# An antibody Fv against a DUF6894 family protein

The binder covered a loop-rich face of a DUF6894 family protein from Aureimonas sp. SK2, where an extended stretch of small, polar and acidic residues ran beside a cluster of aromatic rings. All structures and changes in binding described here came from computation, not experiment.

Target: MPRFFFHLFDGSEVVSDPEGMELAGLCEAKTEARADCRGFAVEELRSGRPFPIWSAVEICDGDGRVVHREWCRSLIPMTPIDHLRDPVAAEDAQRQAARGSRPGAGS

Starting Fv: VH: EVQLVESGGGLVQPKGSLKLSCAASGFTFSDYIMNWVRQAPGKGLEWVARIDTKKQLYVTYYADSVKDRFTISRDDSQSMLYLQMNNLKTEDTAMYYCVRGGKSYWGQGTSVTVSS VL: DIQMTQSPASLSASVGETVTITCRASGNIDVMLAWFQQKQGKSPQLLVYNAATLGDGVPSRFSGSGSGTQYSLKINSLQPEDFGSYYCQHISVFSHTFGGGTKLEIK

H: and L: mark the binder's heavy and light chains, each numbered sequentially; unprefixed residues belong to the target. Initially, the heavy chain followed Glu13 to Pro18, while the light chain covered Phe9, Trp54, Arg69 and Trp71. Each mutant was made from, and compared with, the best design so far, called the incumbent.

## H: arginine 50 to tyrosine, H: glycine 102 to alanine, L: aspartate 30 to tyrosine, L: phenylalanine 94 to leucine

This mutant was a far poorer predicted binder and could not be placed reliably. H:Arg50 and the H:Gly102 backbone had hydrogen-bonded to Val14 and Glu13, L:Asp30 had paired with Arg69, and L:Phe94 had rested on Cys60 and Gly64. Losing the charged partners may have mattered, but no substitution was isolated.

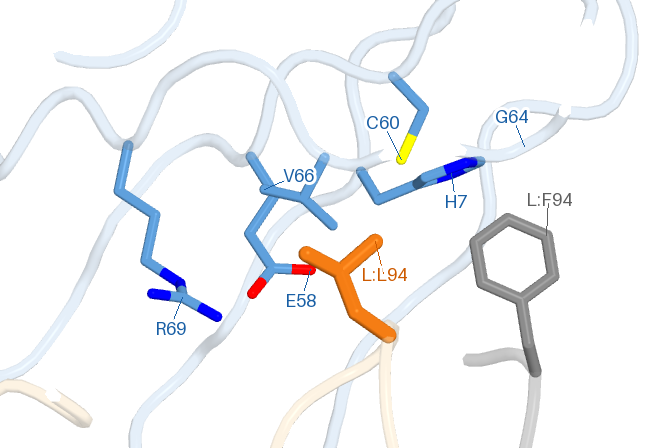
L: phenylalanine 94 to leucine, overlaid on the earlier pose near Cys60 and Gly64, with the old side chain gray, the new orange and target residues blue. Here and below, any dashes link polar atoms that lie close in one sampled model; the description keeps to bonds found in a majority of the models.

## H: aspartate 52 to glutamate, L: alanine 52 to phenylalanine

The pair brought a large predicted gain and became the incumbent. In CDR-H2, the longer glutamate kept the hydrogen bond to Ser16 and also reached its backbone. In CDR-L2, phenylalanine met Trp54, where alanine had made no lasting contact. The pose shifted, H:Tyr61 bonded to Ser16, and H:Arg50 lost its bond to Val14. Both added reach and aromatic packing plausibly helped.

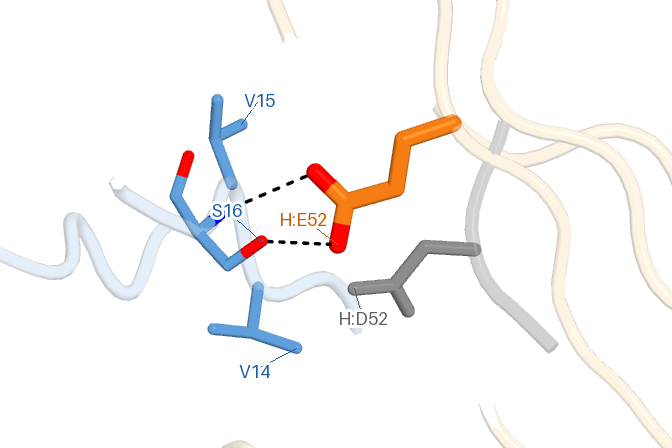
H: aspartate 52 to glutamate beside Val14, Val15 and Ser16.

## L: aspartate 30 to glycine, L: tyrosine 49 to phenylalanine, L: serine 92 to arginine, L: phenylalanine 94 to lysine

By the model, this mutant was much less likely to bind, and its position was unresolved. L:Tyr49 had lain against Gly11, while L:Ser92 and L:Phe94 had only grazed the target. Removing the L:Asp30 salt bridge while adding positive charge may have suited the Arg69 region poorly.

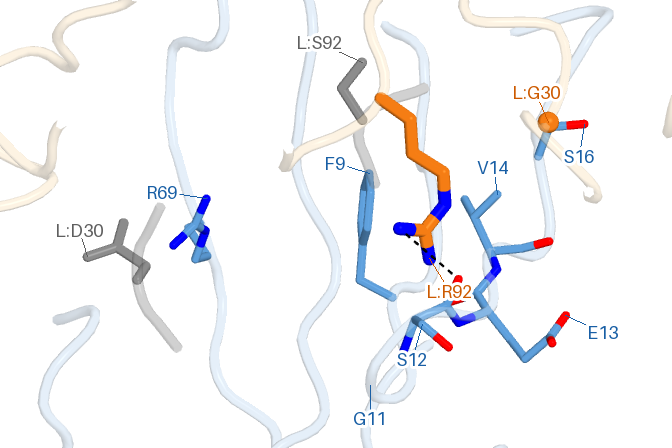
L: serine 92 to arginine and L: aspartate 30 to glycine, with Phe9, Val14 and Arg69.

## H: arginine 50 to glycine, L: asparagine 50 to tyrosine

These substitutions badly underperformed in silico, yielding no dependable pose. L:Asn50 had bonded to the Gly11 backbone and touched Trp54. H:Arg50 made little contact by then, though glycine might have loosened CDR-H2. Either change could have been responsible.

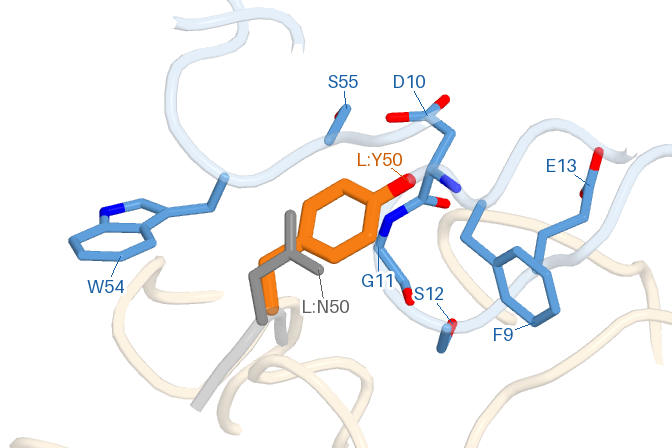
L: asparagine 50 to tyrosine, overlaid on the earlier pose near Gly11 and Trp54.

## H: leucine 57 to phenylalanine, L: methionine 32 to aspartate

A large predicted loss followed, without a credible docking arrangement. H:Leu57 had covered Pro18 and Glu19, and L:Met32 had contacted Phe9 and Trp71. A short carboxylate would be costly to bury among those rings, although its effect was not separated.

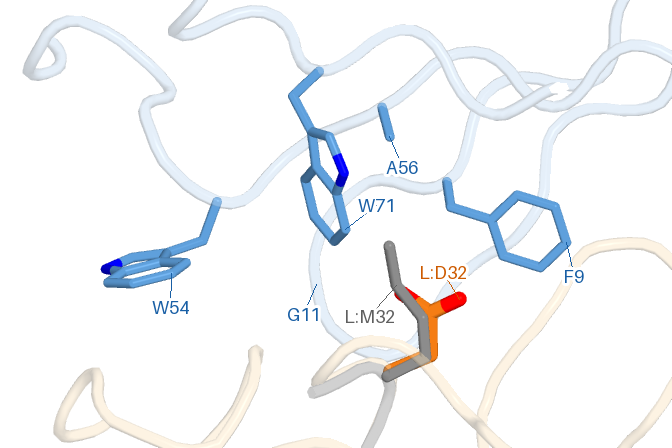
L: methionine 32 to aspartate, overlaid on the earlier pose near Phe9 and Trp71.

## H: glycine 101 to arginine

This CDR-H3 mutant was a poorer predicted binder. Arginine pressed against Glu13, which glycine had only brushed, but formed no salt bridge. The pose moved, and despite some new contacts, L:Met32 left Trp71 and L:Val93 left Phe9. Accommodating the bulk apparently cost aromatic packing elsewhere.

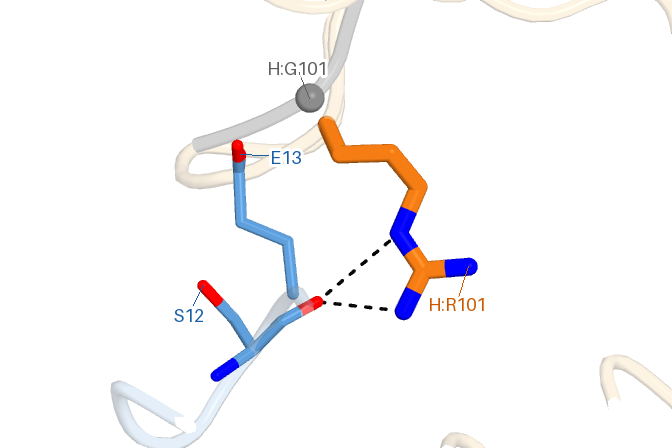
H: glycine 101 to arginine near Ser12 and Glu13, with the old binder overlaid on the new pose.

## L: asparagine 50 to phenylalanine

Phenylalanine outperformed asparagine in silico and was carried forward. It gave up the hydrogen bond to Gly11 but spread across Phe9, Asp10, Gly11, Trp54 and Ser55, while H:Asn35 gained a bond to Glu13. Broad nonpolar coverage seemed worth more here than the polar link. The earlier tyrosine had come with H:Gly50, so it did not establish that a hydroxyl was harmful.

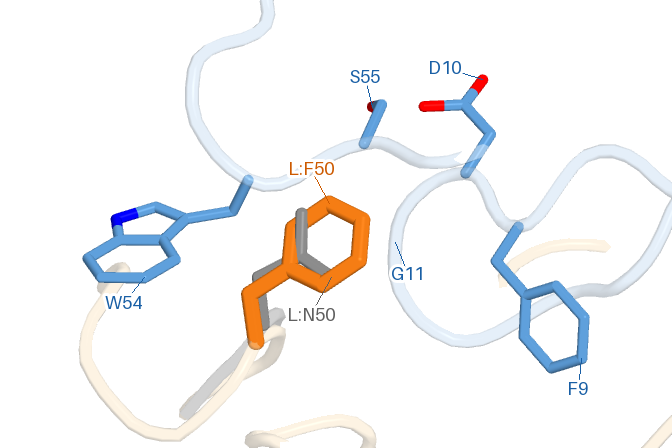
L: asparagine 50 to phenylalanine among Phe9, Gly11 and Trp54.

## L: phenylalanine 52 to tryptophan, L: valine 93 to leucine

The enlarged side chains produced a large predicted loss. Tryptophan failed to keep contact with Trp54, and leucine in CDR-L3 retained His7 but exchanged Phe9 for Val14 and Ser16. H:Lys103 also lost its bonds to Ser12 and Glu13. Extra volume appeared to disturb the fit.

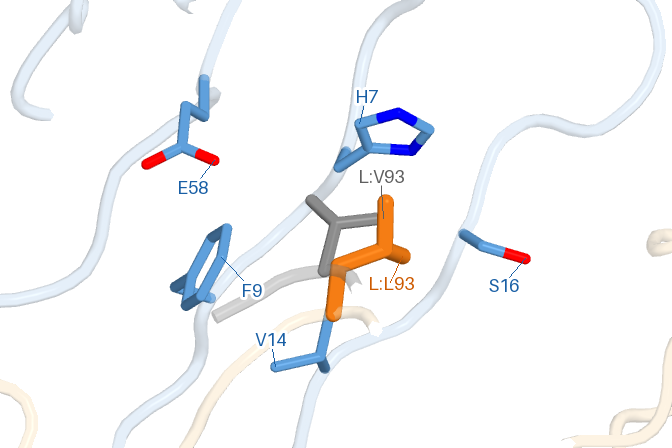
L: valine 93 to leucine near His7, Phe9, Val14 and Ser16.

## L: threonine 53 to alanine

This small CDR-L2 change made binding far less likely, by the model. Alanine sat against Trp54, which threonine had hardly reached, but L:Val31 lost that ring and H:Lys103 released Ser12 and Glu13. Those indirect losses may have outweighed the local gain.

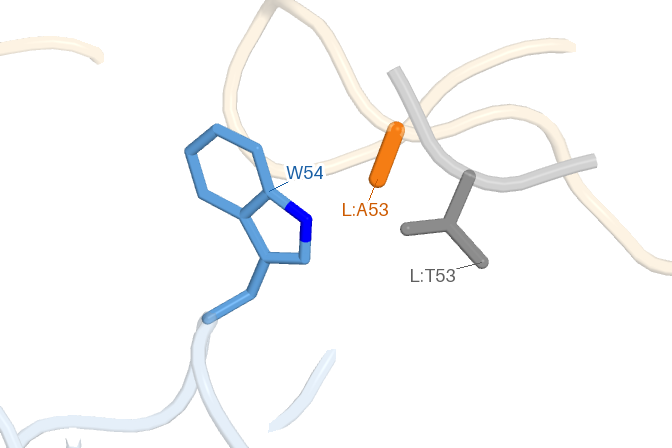
L: threonine 53 to alanine beside Trp54.

## L: methionine 32 to lysine

Lysine in CDR-L1 gave a much poorer predicted binder. It kept Phe9 and formed a salt bridge with Glu58, but abandoned Trp71 and brought positive charge close to Arg69. As the pose shifted, L:Val31 lost Trp54 and Trp71, and H:Lys103 lost its pairing with Glu13. The new bridge apparently could not compensate in this background.

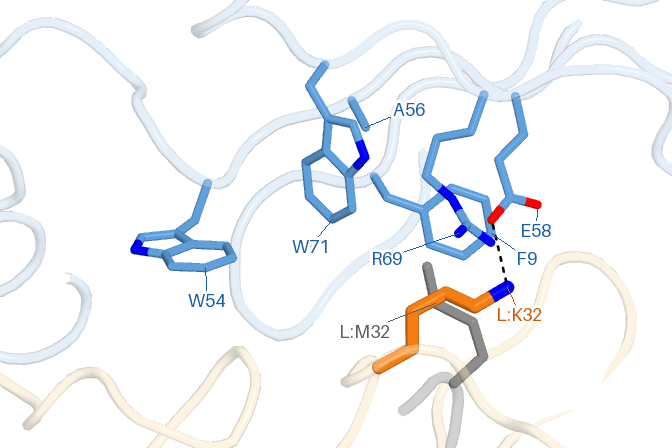
L: methionine 32 to lysine near Phe9, Glu58 and Arg69.

## H: glutamate 52 to histidine, H: glutamine 56 to methionine, L: threonine 53 to tryptophan, L: valine 93 to threonine

The combination fell far behind in silico, with no trustworthy pose. It removed the carboxylate holding Ser16, altered the contact with Val15 and Pro18, added bulk beside Trp54, and put a hydroxyl where valine had met His7 and Phe9. Any of these could have contributed.

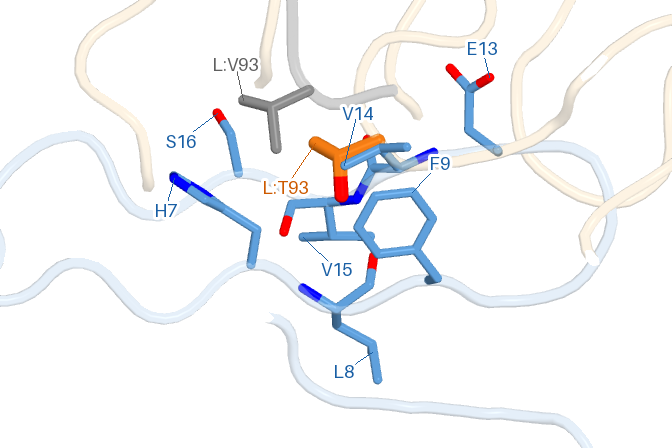
L: valine 93 to threonine, overlaid on the earlier pose near His7 and Phe9.

## H: glutamine 56 to valine, L: tyrosine 49 to histidine

Predicted binding dropped sharply. The shorter valine kept Pro18 but no longer reached Val15, while histidine, in the framework, still touched Gly11. So modest a change in contacts did not explain so large a loss.

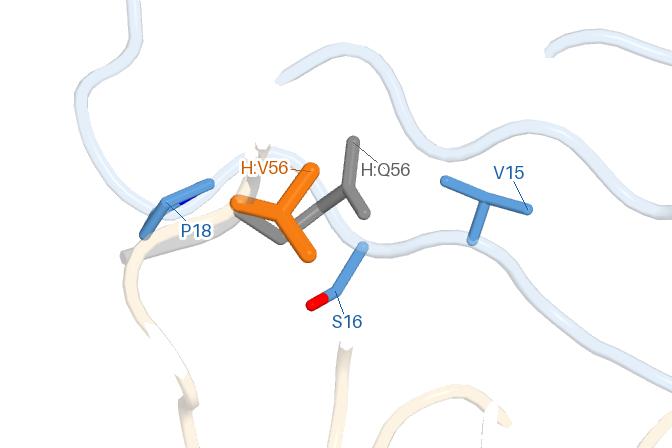
H: glutamine 56 to valine near Val15 and Pro18.

## H: asparagine 35 to lysine, L: methionine 32 to lysine, L: leucine 33 to isoleucine, L: threonine 53 to alanine

This mutant was a better predicted binder and became the incumbent, although L:Lys32 and L:Ala53 had each fared badly alone. H:Lys35 in CDR-H1 replaced a hydrogen bond to Glu13 with a salt bridge. L:Lys32 again paired with Glu58 near Arg69, L:Ala53 met Trp54, and L:Ile33 made no lasting target contact. L:Phe36 gained Ser12, and L:Tyr49 gained Trp54.

As in both single mutants, H:Lys103 lost its bridge to Glu13, but now another lysine supplied one. That replacement may have made the other substitutions tolerable, though it was never tested alone.

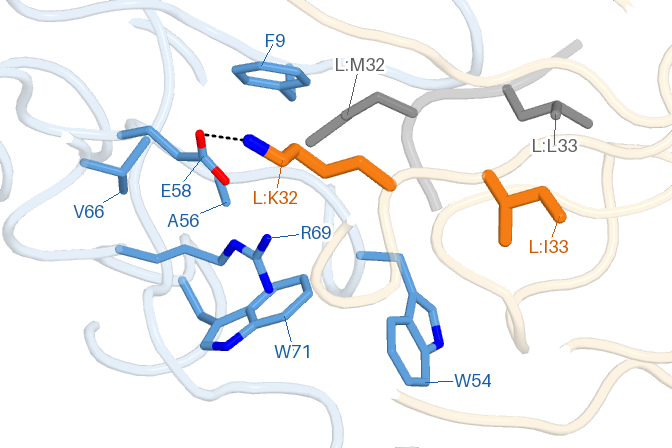
L: methionine 32 to lysine and L: leucine 33 to isoleucine, with Phe9, Glu58 and Arg69.

## L: phenylalanine 52 to aspartate

The result was a predicted loss. Aspartate scarcely reached Trp54, on which phenylalanine had rested. With alanine and tryptophan also lacking steady contact here, the position seemed to suit a ring of moderate size.

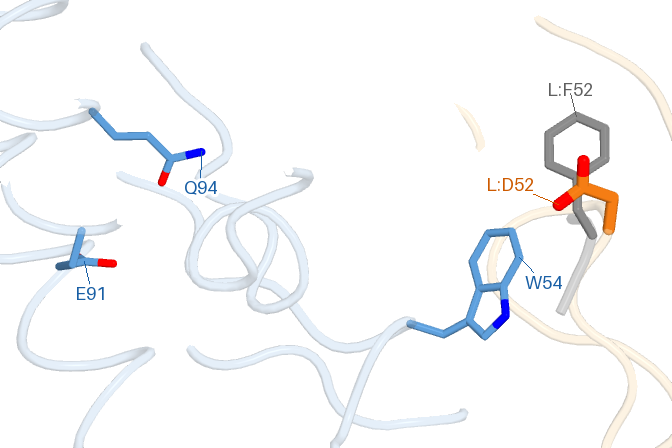
L: phenylalanine 52 to aspartate, with Trp54, Glu91 and Gln94.

## H: lysine 35 to arginine, H: leucine 57 to phenylalanine, H: valine 59 to threonine, L: serine 92 to proline

These changes underperformed heavily in silico. Arginine preserved the Glu13 bridge, phenylalanine still covered Pro18 and Glu19, threonine lost a faint contact with Ser16, and proline remained peripheral. H:Arg50 also paired with Glu13, but H:Gly102 lost its backbone bond there, L:Phe36 left Ser12 and L:Ile91 left Phe9. Extra charge pairing apparently did not replace close fit.

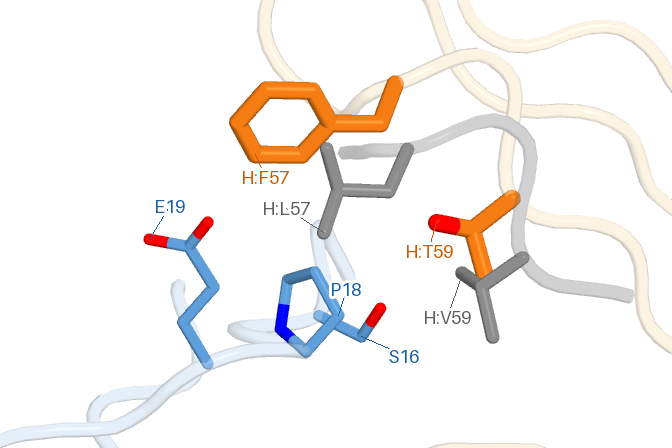
H: leucine 57 to phenylalanine and H: valine 59 to threonine, with Ser16, Pro18 and Glu19.

## L: isoleucine 91 to glycine

Without this CDR-L3 side chain, the model found binding much less likely. Isoleucine had packed against Phe9 and Ser12, whereas glycine only skimmed Phe9. L:Phe36 lost Ser12 and L:Phe50 lost Ala56, suggesting that isoleucine also supported neighbouring contacts.

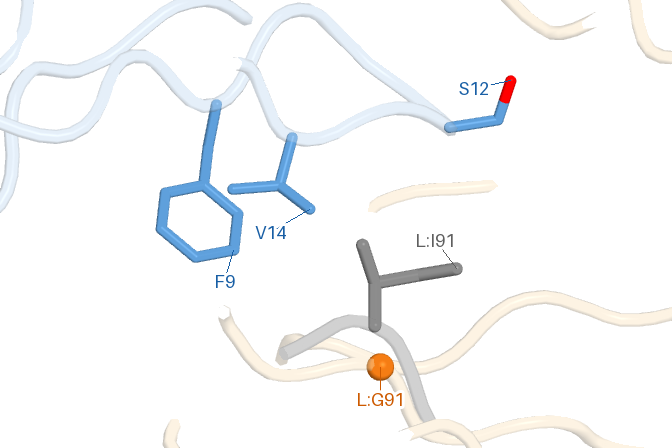
L: isoleucine 91 to glycine near Phe9, Ser12 and Val14.

## L: serine 92 to leucine

Leucine caused a large predicted loss. Like serine, it merely brushed Phe9 and Val14. H:Val59 gained Pro18, but L:Phe36 and L:Phe50 again lost Ser12 and Ala56. An indirect disturbance seemed likely, since the local contacts offered no explanation.

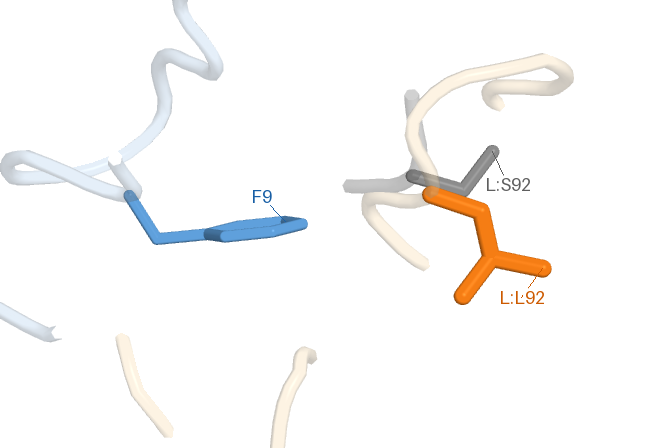
L: serine 92 to leucine beside Phe9.

## What the predictions favored

The best design carried H:Lys35, H:Glu52, L:Lys32, L:Ile33, L:Phe50, L:Phe52 and L:Ala53. It was a far better predicted binder than the starting Fv, with a confidently modelled interface.

Final Fv: VH: EVQLVESGGGLVQPKGSLKLSCAASGFTFSDYIMKWVRQAPGKGLEWVARIETKKQLYVTYYADSVKDRFTISRDDSQSMLYLQMNNLKTEDTAMYYCVRGGKSYWGQGTSVTVSS VL: DIQMTQSPASLSASVGETVTITCRASGNIDVKIAWFQQKQGKSPQLLVYFAFALGDGVPSRFSGSGSGTQYSLKINSLQPEDFGSYYCQHISVFSHTFGGGTKLEIK

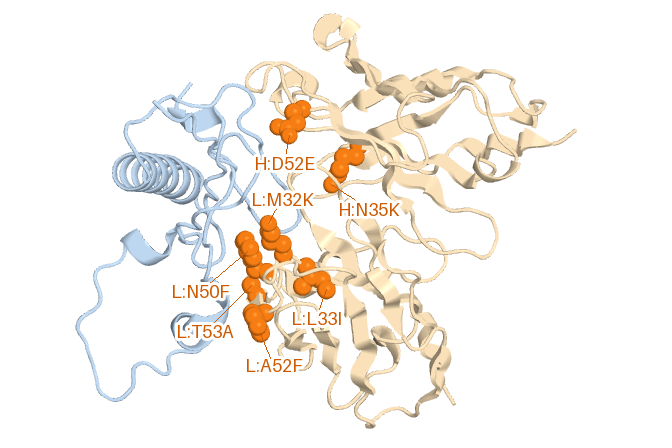
The final complex, with the target pale blue, the binder pale orange and side chains differing from the start as orange spheres.

Over the aromatic cluster, the predictions favored nonpolar coverage: L:Phe50 across Phe9, Trp54 and Trp71, L:Phe52 on Trp54, and branched L:Ile91 and L:Val93 against Phe9. Along the extended stretch, they favored H:Lys35 and the H:Gly102 backbone at Glu13, a long carboxylate at H:52 for Ser16, and H:Gln56 and H:Leu57 around Pro18. L:Asp30 paired with Arg69, while the L:Lys32 bridge to Glu58 accompanied a gain only in combination.

They disfavored arginine at H:101, leucine at L:92, aspartate at L:52, glycine at L:91, and changes that left Glu13 without a positive partner.